The target was a DUF3759 domain-containing protein from Trebonia kvetii.

Target sequence: MLASPWCPHTGATRFLLLSRYGARAQWIKFGPMGLFSHHHARDAYDQVYGGGRPPHEVTHELLAGAAAFEAMRMYEHHRERQGIPEHHELAKELLAGFAAAEIEKHFENNRYGHLNHRDARRLAEQQAEYLWQERHGR

Starting binder sequence: MEELLEMFRFMLPPEQYEKMLRFVRRNPPSSSEEEIFQKMMYFLKRNGASPDLLRKLIVVFEHFQRRRREREEEQ

Folding the sequences together gives this model.
Amino acid sequence: MLASPWCPHTGATRFLLLSRYGARAQWIKFGPMGLFSHHHARDAYDQVYGGGRPPHEVTHELLAGAAAFEAMRMYEHHRERQGIPEHHELAKELLAGFAAAEIEKHFENNRYGHLNHRDARRLAEQQAEYLWQERHGR
Amino acid sequence: MEELLEMFRFMLPPEQYEKMLRFVRRNPPSSSEEEIFQKMMYFLKRNGASPDLLRKLIVVFEHFQRRRREREEEQ
């Protein structure tokens, strides 16, 4: 928690300023405030898909992280099975779409009425793109 | 169009993807991307695609359309 993905405390402060200032642009141009690194997304996945957290305690960030991690797992599985090259120009778009589909699946069960569906979906898309960038440096 | 085809190529078994391509190639050259998507979905429904796969395809297609609109607005 204190150690954001690559930023010391000063880096986290910089992201907070950008996030507050650019709320409508947060999907592209600022650091990943509220986005999980790989290890934190894995933990979110375990809590949501593994049943470690009651649904009413699940936040937008936790659900988005879990959905994005599952999307990453599905993408890699499909890529390996189909023999698709590791670097694909549409990889981030496909991952974001997969994460969105996972959010739709979660909301079909009516377990997350305390969460905004659109916000969770959009955050999951951003989270999936961040995990891709973290893994491949892009 | 390339994005749409790559989505299906990634999500379908190679044999099913090729069958779908042959079905779609009968389309008029001026068919819109949405019309082509609906033809692909029709083909998959007829060939027994699961509701889960169909839902995923719809969500991913909507995502691509939204991202395209966002890119056009930035121009």
């Amino acid at each position: 928690m204190l150690a954001s993905p690559w930023c010391p405390h000063t880096g986290a402060t910089r992201f907070l300023l950008l996030s507050r200032y650019g709320a409508r642009a947060q999907w592209i141009k600022f650091g990943p405030m509220g986005l999980f690194s790989h290890h934190h997304a894995r933990d979110a996945y375990d809590q949501v898909y593994g049943g470690g957290r009651p649904p009413h305690e699940v936040t937008h960030e936790l659900l988005a992280g879990a959905a994005a991690f599952e999307a990453m797992r599905m993408y890699e599985h499909h890529r390996e099975r189909q023999g698709i090259p590791e670097h694909h120009e549409l990889a981030k778009e496909l991952l974001a779409g997969f994460a969105a589909a996972e959010i739709e699946k979660h909301f079909e069960n009516n377990r997350y009425g305390h969460l905004n569906h659109r916000d969770a979906r959009r955050l999951a898309e951003q989270q999936a793109e961040y995990l891709w960038q973290e893994r491949h440096g892009r | 169009m390339e994005e749409l085809l790559e989505m299906f190529r990634f999500m379908l078994p190679p044999e099913q993807y090729e069958k779908m391509l042959r079905f779609v190639r009968r389309n008029p050259p001026s068919s819109s991307e949405e019309e082509i998507f609906q033809k692909m979905m029709y083909f998959l429904k007829r060939n027994g695609a699961s509701p889960d796969l169909l839902r995923k395809l719809i969500v991913v297609f909507e995502h691509f359309q939204r991202r395209r609109r966002e890119r056009e607005e930035e121009q």

All structures and outcomes described here are model predictions, not experimental results.

Relative to the starting design, E3V+F10M was predicted to bind about the same. Both positions lay in the binder's first helix. V3 rested against target L90, as E3 had. F10 had packed against target Y75, H78, R79, I84, L94 and F98, whereas M10 kept only Y75 and H78. The narrower footprint carried no clear predicted cost, and the starting design was retained.

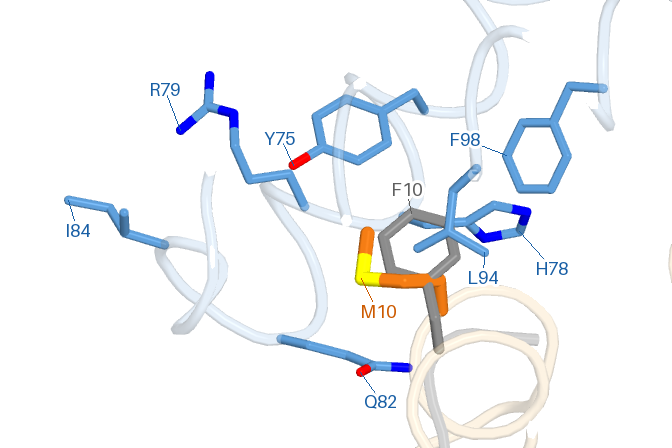
F10M, with the old side chain in gray, the new one in orange and target residues, including Y75, H78, R79 and F98, in blue. Each close-up shows one of several predicted models, with close polar atoms joined by dashes; the description keeps to bonds found in a majority of the models.

With R55L, the binder's predicted hold on the target was essentially unchanged. R55, in the binder's fourth helix, had formed a salt bridge with target E108. Leucine gave that up and lay against target E104, while binder R66 picked up a contact with target R122. The salt bridge appeared replaceable, but the mutation was not kept.

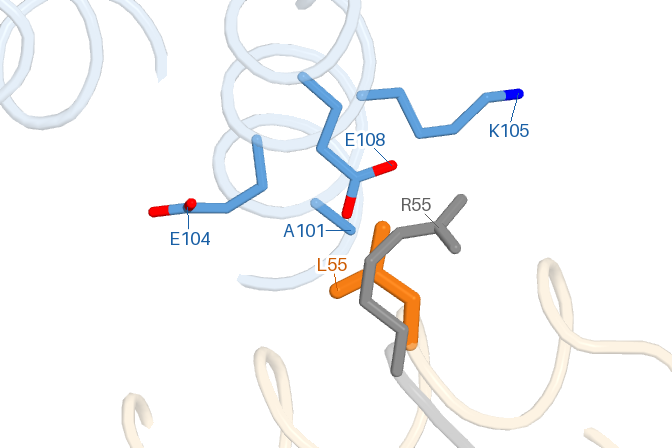
R55L beside target A101, E104, K105 and E108.

Within the binder, the E2Q+E70D change did not appreciably alter predicted affinity. Neither position 2 in the first helix nor position 70 in the fourth touched the target consistently, before or after. Removing one charge and shortening another side chain presumably had little to act on, and the starting design stood.

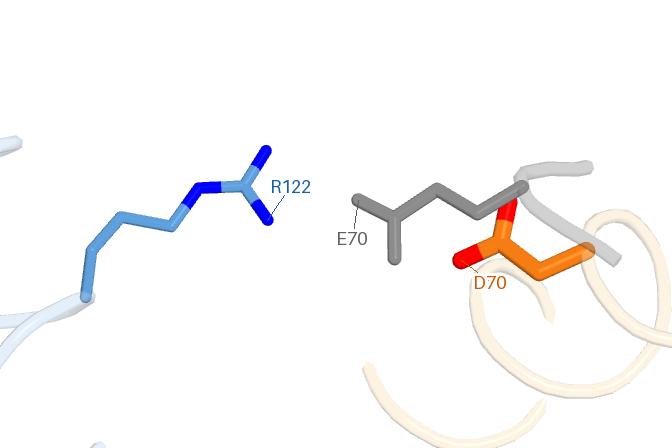
E70D shown with target R122.

Against the starting design, E74R roughly tied on predicted binding. This reversed a charge near the end of the binder's fourth helix, where neither glutamate nor arginine found a lasting partner on the target. It was not carried forward.

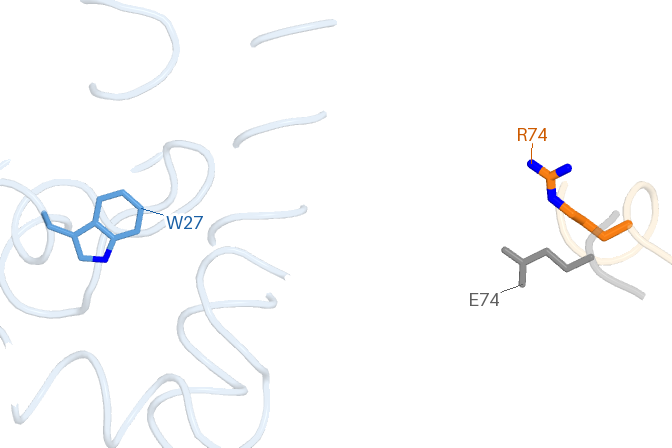
E74R shown with target W27.

F10M on its own seemed to leave predicted affinity intact. Methionine kept the contacts with target Y75, I84 and L94, lost H78, R79 and F98, and reached H88. Its partners differed from those in the first variant, suggesting that a flexible, nonpolar chain could settle into this patch in more than one way. F10 stayed.

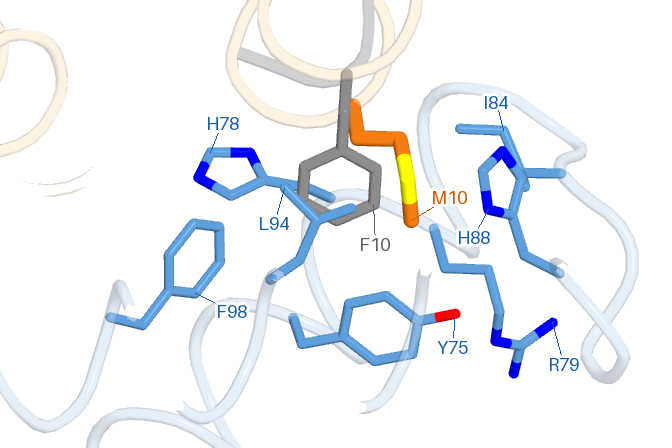
F10M among target Y75, H78, R79, I84, H88, L94 and F98.

E74I registered as a possible no-op for predicted affinity. Like the glutamate it replaced, the branched, nonpolar isoleucine made no persistent contact with the target, so it apparently had no surface to bury against. The mutation was set aside.

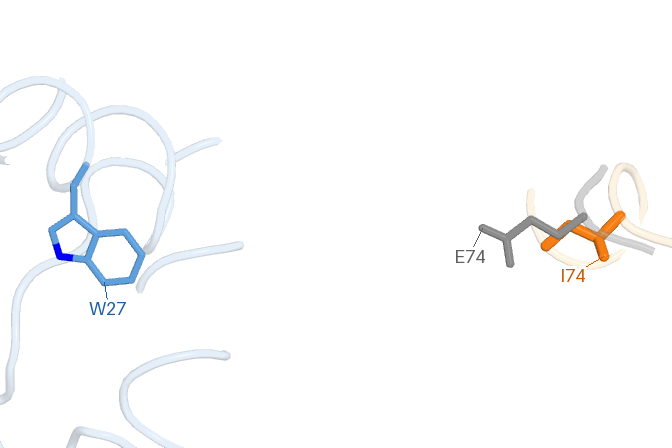
E74I shown with target W27.

Relative to the starting design, E74D was expected to bind about the same. Aspartate kept the negative charge on a shorter chain and also stayed clear of the target. Acidic, basic and nonpolar replacements had now behaved alike, consistent with binder position 74 lying outside the interface. E74 was retained.

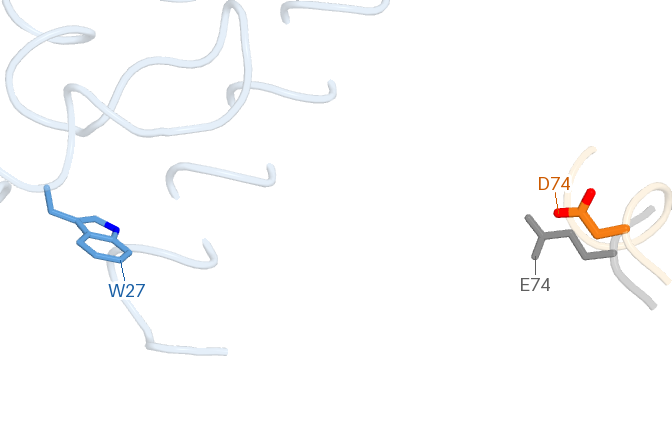
E74D shown with target W27.

With F10L+L12N, the modelled grip on the target stayed much as it was. L10 still packed against target Y75, H78, R79 and F98, though no longer I84 or L94. In the loop after the first helix, N12 preserved the hydrogen bond from L12 to target Q82, plausibly because that bond used the binder's backbone. Binder R71 lost its salt bridge with target E93. Neither mutation was kept.

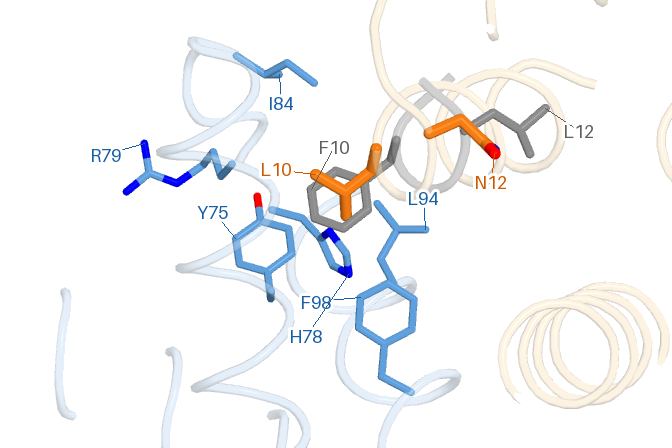
F10L+L12N, with target Y75, H78, R79, I84, L94 and F98.

Within the binder, the E6A change increased predicted affinity for the target. Position 6, in the first helix, packed against target L90 both before and after, and a salt bridge appeared between binder E70 and target R122. Alanine may have suited a leucine neighbor better than a charged carboxylate did, and it also favors helix formation. This variant became the best design so far.

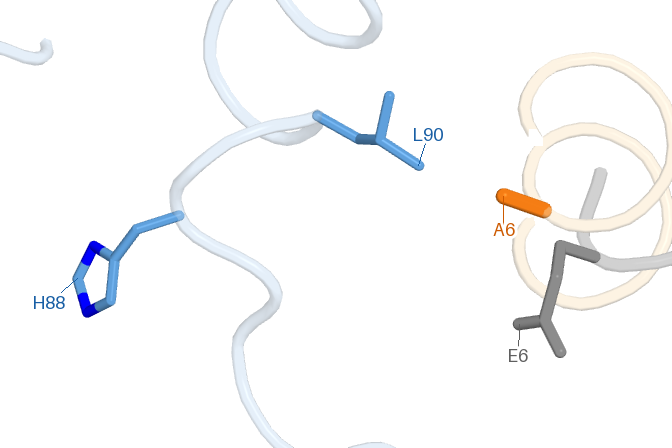
E6A next to target H88 and L90.

Against the best design so far, F10Y+R55K roughly tied on computed binding. Y10 kept target Y75, R79 and L94, exchanged H78 and F98 for I84, and hydrogen-bonded to the backbone of target P85. K55 maintained the salt bridge with target E108. Binder R9 also came to rest on target I84, and binder R66 moved away from the like charge of target R121. These adjustments brought no net predicted benefit and were dropped.

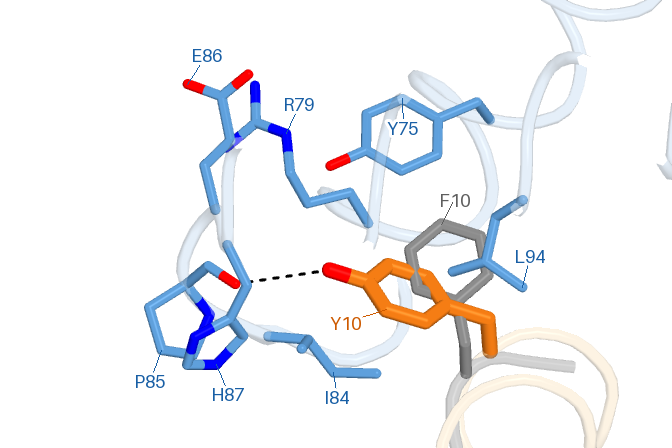
F10Y with target Y75, R79, I84, P85 and L94.

F64Y+E70N seemed to diminish predicted affinity. In the binder's fourth helix, F64 had packed against target E93 and L94, and E70 had paired with target R122. The variant could not be placed on the target with confidence, so its new contacts were unknown. A hydroxyl crowded into the interface or a missing charge pair might have been responsible, but the two could not be separated. The E6A design stood.

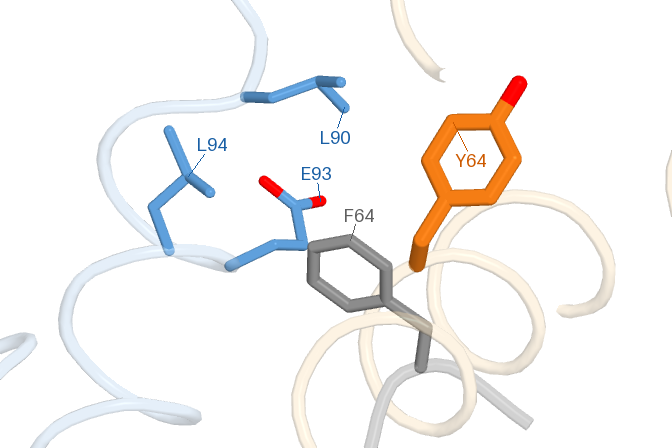
F64Y beside target L90, E93 and L94.

H63V registered as a large gain in predicted affinity. H63, in the binder's fourth helix, had hydrogen-bonded to target E93 and E125 while packing against A96, G97 and E125. Valine gave up the hydrogen bonds and sat on A96 and G97. Alanine and glycine leave a shallow, largely nonpolar surface on a helix, and a compact hydrophobic side chain probably fitted it better than a polar ring. H63V was carried forward with E6A.

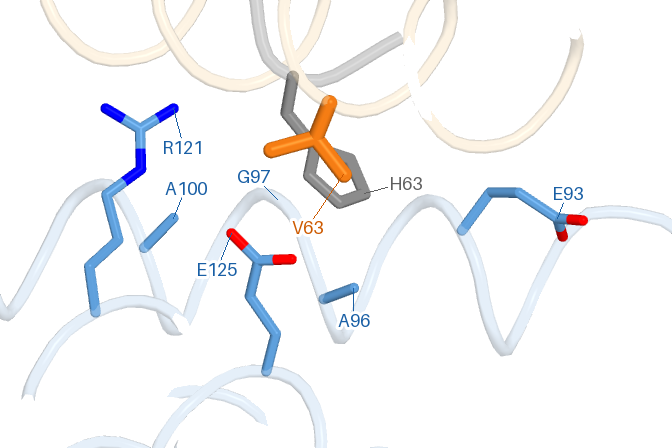
H63V with target E93, A96, G97, A100, R121 and E125.

Relative to the best design so far, L53F+K56R was predicted to bind better. Both lay in the binder's fourth helix. L53 had made no regular contact, and F53 only grazed target H78. K56 had just brushed target M74 and A101, whereas R56 packed against both and against F98. Binder R67 gained a salt bridge with target E125 and stopped packing on E93. The longer reach of arginine was a plausible explanation, though neither mutation was tested alone. Both were kept.

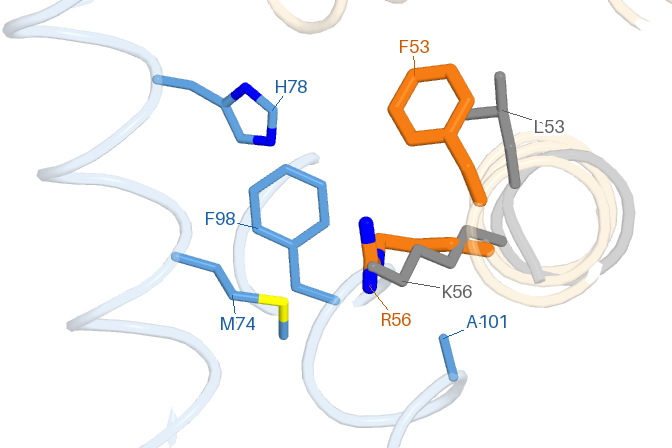
L53F+K56R with target M74, H78, F98 and A101.

With P13F, the binder's predicted hold on the target loosened. P13, in the loop after the first helix, had made only glancing contact with target R81 and Q82, while phenylalanine packed against R81. The contacts did not explain the loss. Proline restricts the backbone and may have been holding the loop in a useful shape, and it was retained.

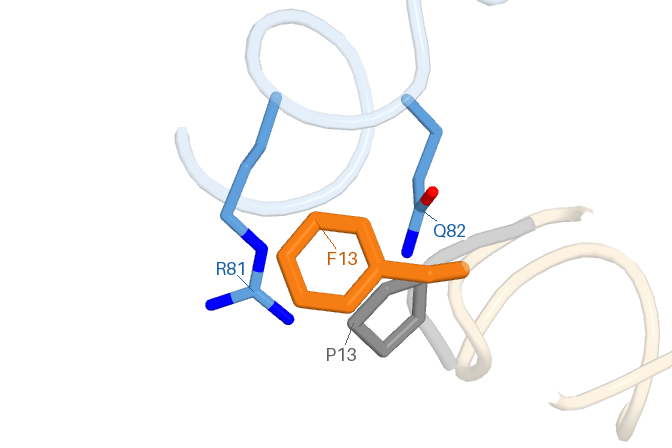
P13F near target R81 and Q82.

Within the binder, the V59T+F64L change increased predicted affinity. In the fourth helix, T59 kept valine's contacts with target A100 and A101 but not E104. L64 touched only target E93, where F64 had also reached L90 and L94. Meanwhile binder M7 packed on target L94, and binder R67 regained packing and a salt bridge with target E93. Binder D52 lost a salt bridge with target K105, and binder R56 lost target F98. A smaller residue at 64 may have let its neighbors settle closer, but neither mutation could be credited separately. The pair joined the best design so far.

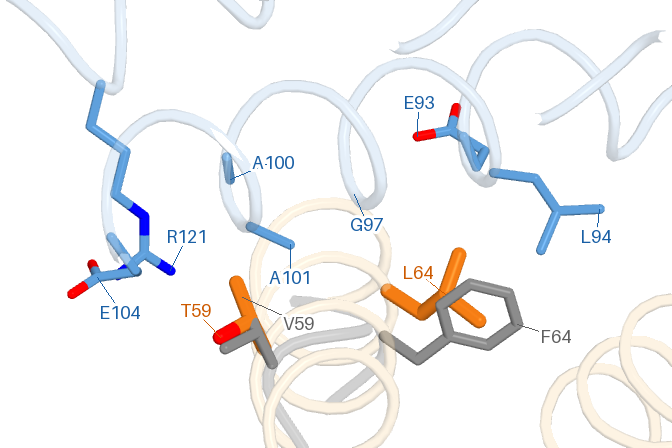
V59T+F64L with target E93, L94, G97, A100, A101 and E104.

Against the best design so far, F10Q lost on predicted binding, and by a wide margin. F10 had packed against target Y75, H78, R79, L94 and F98. Glutamine packed only on Y75, with a backbone hydrogen bond to H78. Binder R56 also lost target M74, and new contacts from binder P14, L64 and R71, to target Q82, L94 and E93 respectively, did not compensate. Methionine, leucine and tyrosine had been tolerated in earlier designs, so the patch probably needed a sizeable hydrophobic or aromatic group, which the polar amide could not supply. F10 stayed.

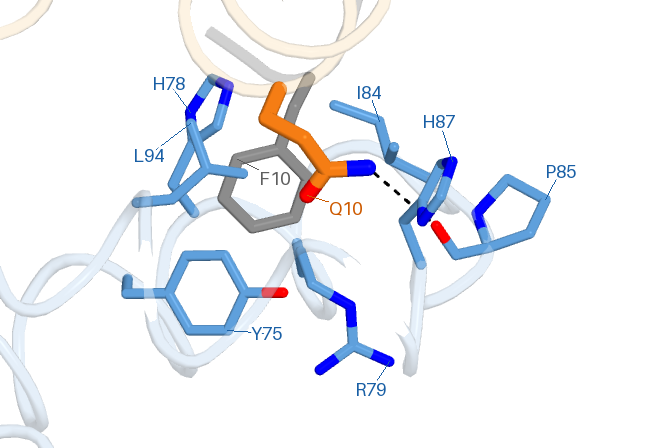
F10Q among target Y75, H78, R79, I84 and L94.

R66E+R67K seemed to weaken predicted affinity. In the binder's fourth helix, R66 had formed a salt bridge with target E125, despite lying near target R122. E66 instead placed a negative charge beside E125. K67 kept the salt bridges with target E125 and E129 but lost the one with E93, along with the packing on A96. Binder D52 also approached the like charge of target E108, and binder R56 lost target M74. A poorer charge match was the likely cause, though the blame could not be divided between the mutations. Both were discarded.

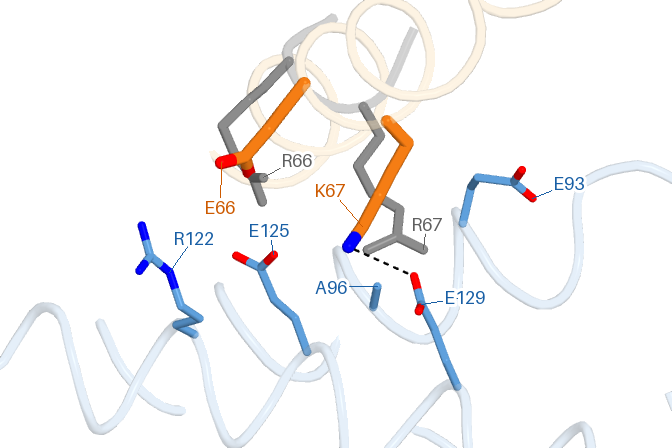
R66E+R67K with target E93, A96, R122, E125 and E129.

The best design overall carried E6A, L53F, K56R, V59T, H63V and F64L. It was predicted to bind far better than the starting design, with a confidently modelled interface.

Final binder sequence: MEELLAMFRFMLPPEQYEKMLRFVRRNPPSSSEEEIFQKMMYFLKRNGASPDFLRRLITVFEVLQRRRREREEEQ

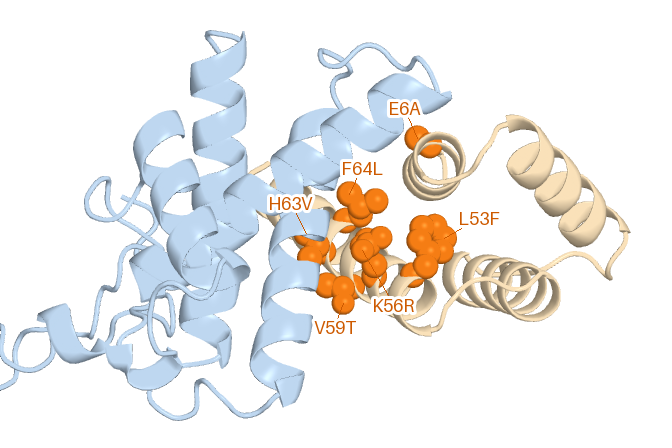
The final complex, with the target in pale blue, the binder in pale orange and side chains that differ from the start as orange spheres.

For this target, the predictions favored a nonpolar center bordered by positive charges. From the binder's first helix, M7, F10 and M11 covered the patch around target Y75, L94 and F98. Position 10 called for a sizeable hydrophobic or aromatic side chain, and alanine was preferred to glutamate at position 6, beside target L90.

From the binder's fourth helix, compact T59, V60 and V63 lay over target A96, G97, F98, A100 and A101. Valine in place of histidine at 63 gave the largest predicted gain, despite the hydrogen bonds it cost. Arginine at 56, against target M74 and A101, and leucine at 64, against target E93, were each favored as part of a pair. At the border, binder R66, R67 and R71 met the acidic cluster of target E93, E125 and E129, while binder E62 paired with target R121. Binder R55 paired with target E108, although that bridge appeared dispensable.

The predictions argued against glutamine at binder position 10, phenylalanine in place of the loop proline at 13, and the combinations F64Y+E70N and R66E+R67K, the latter setting an acid against the target's acidic cluster. Changes at positions away from the target, such as 74, offered no predicted gain.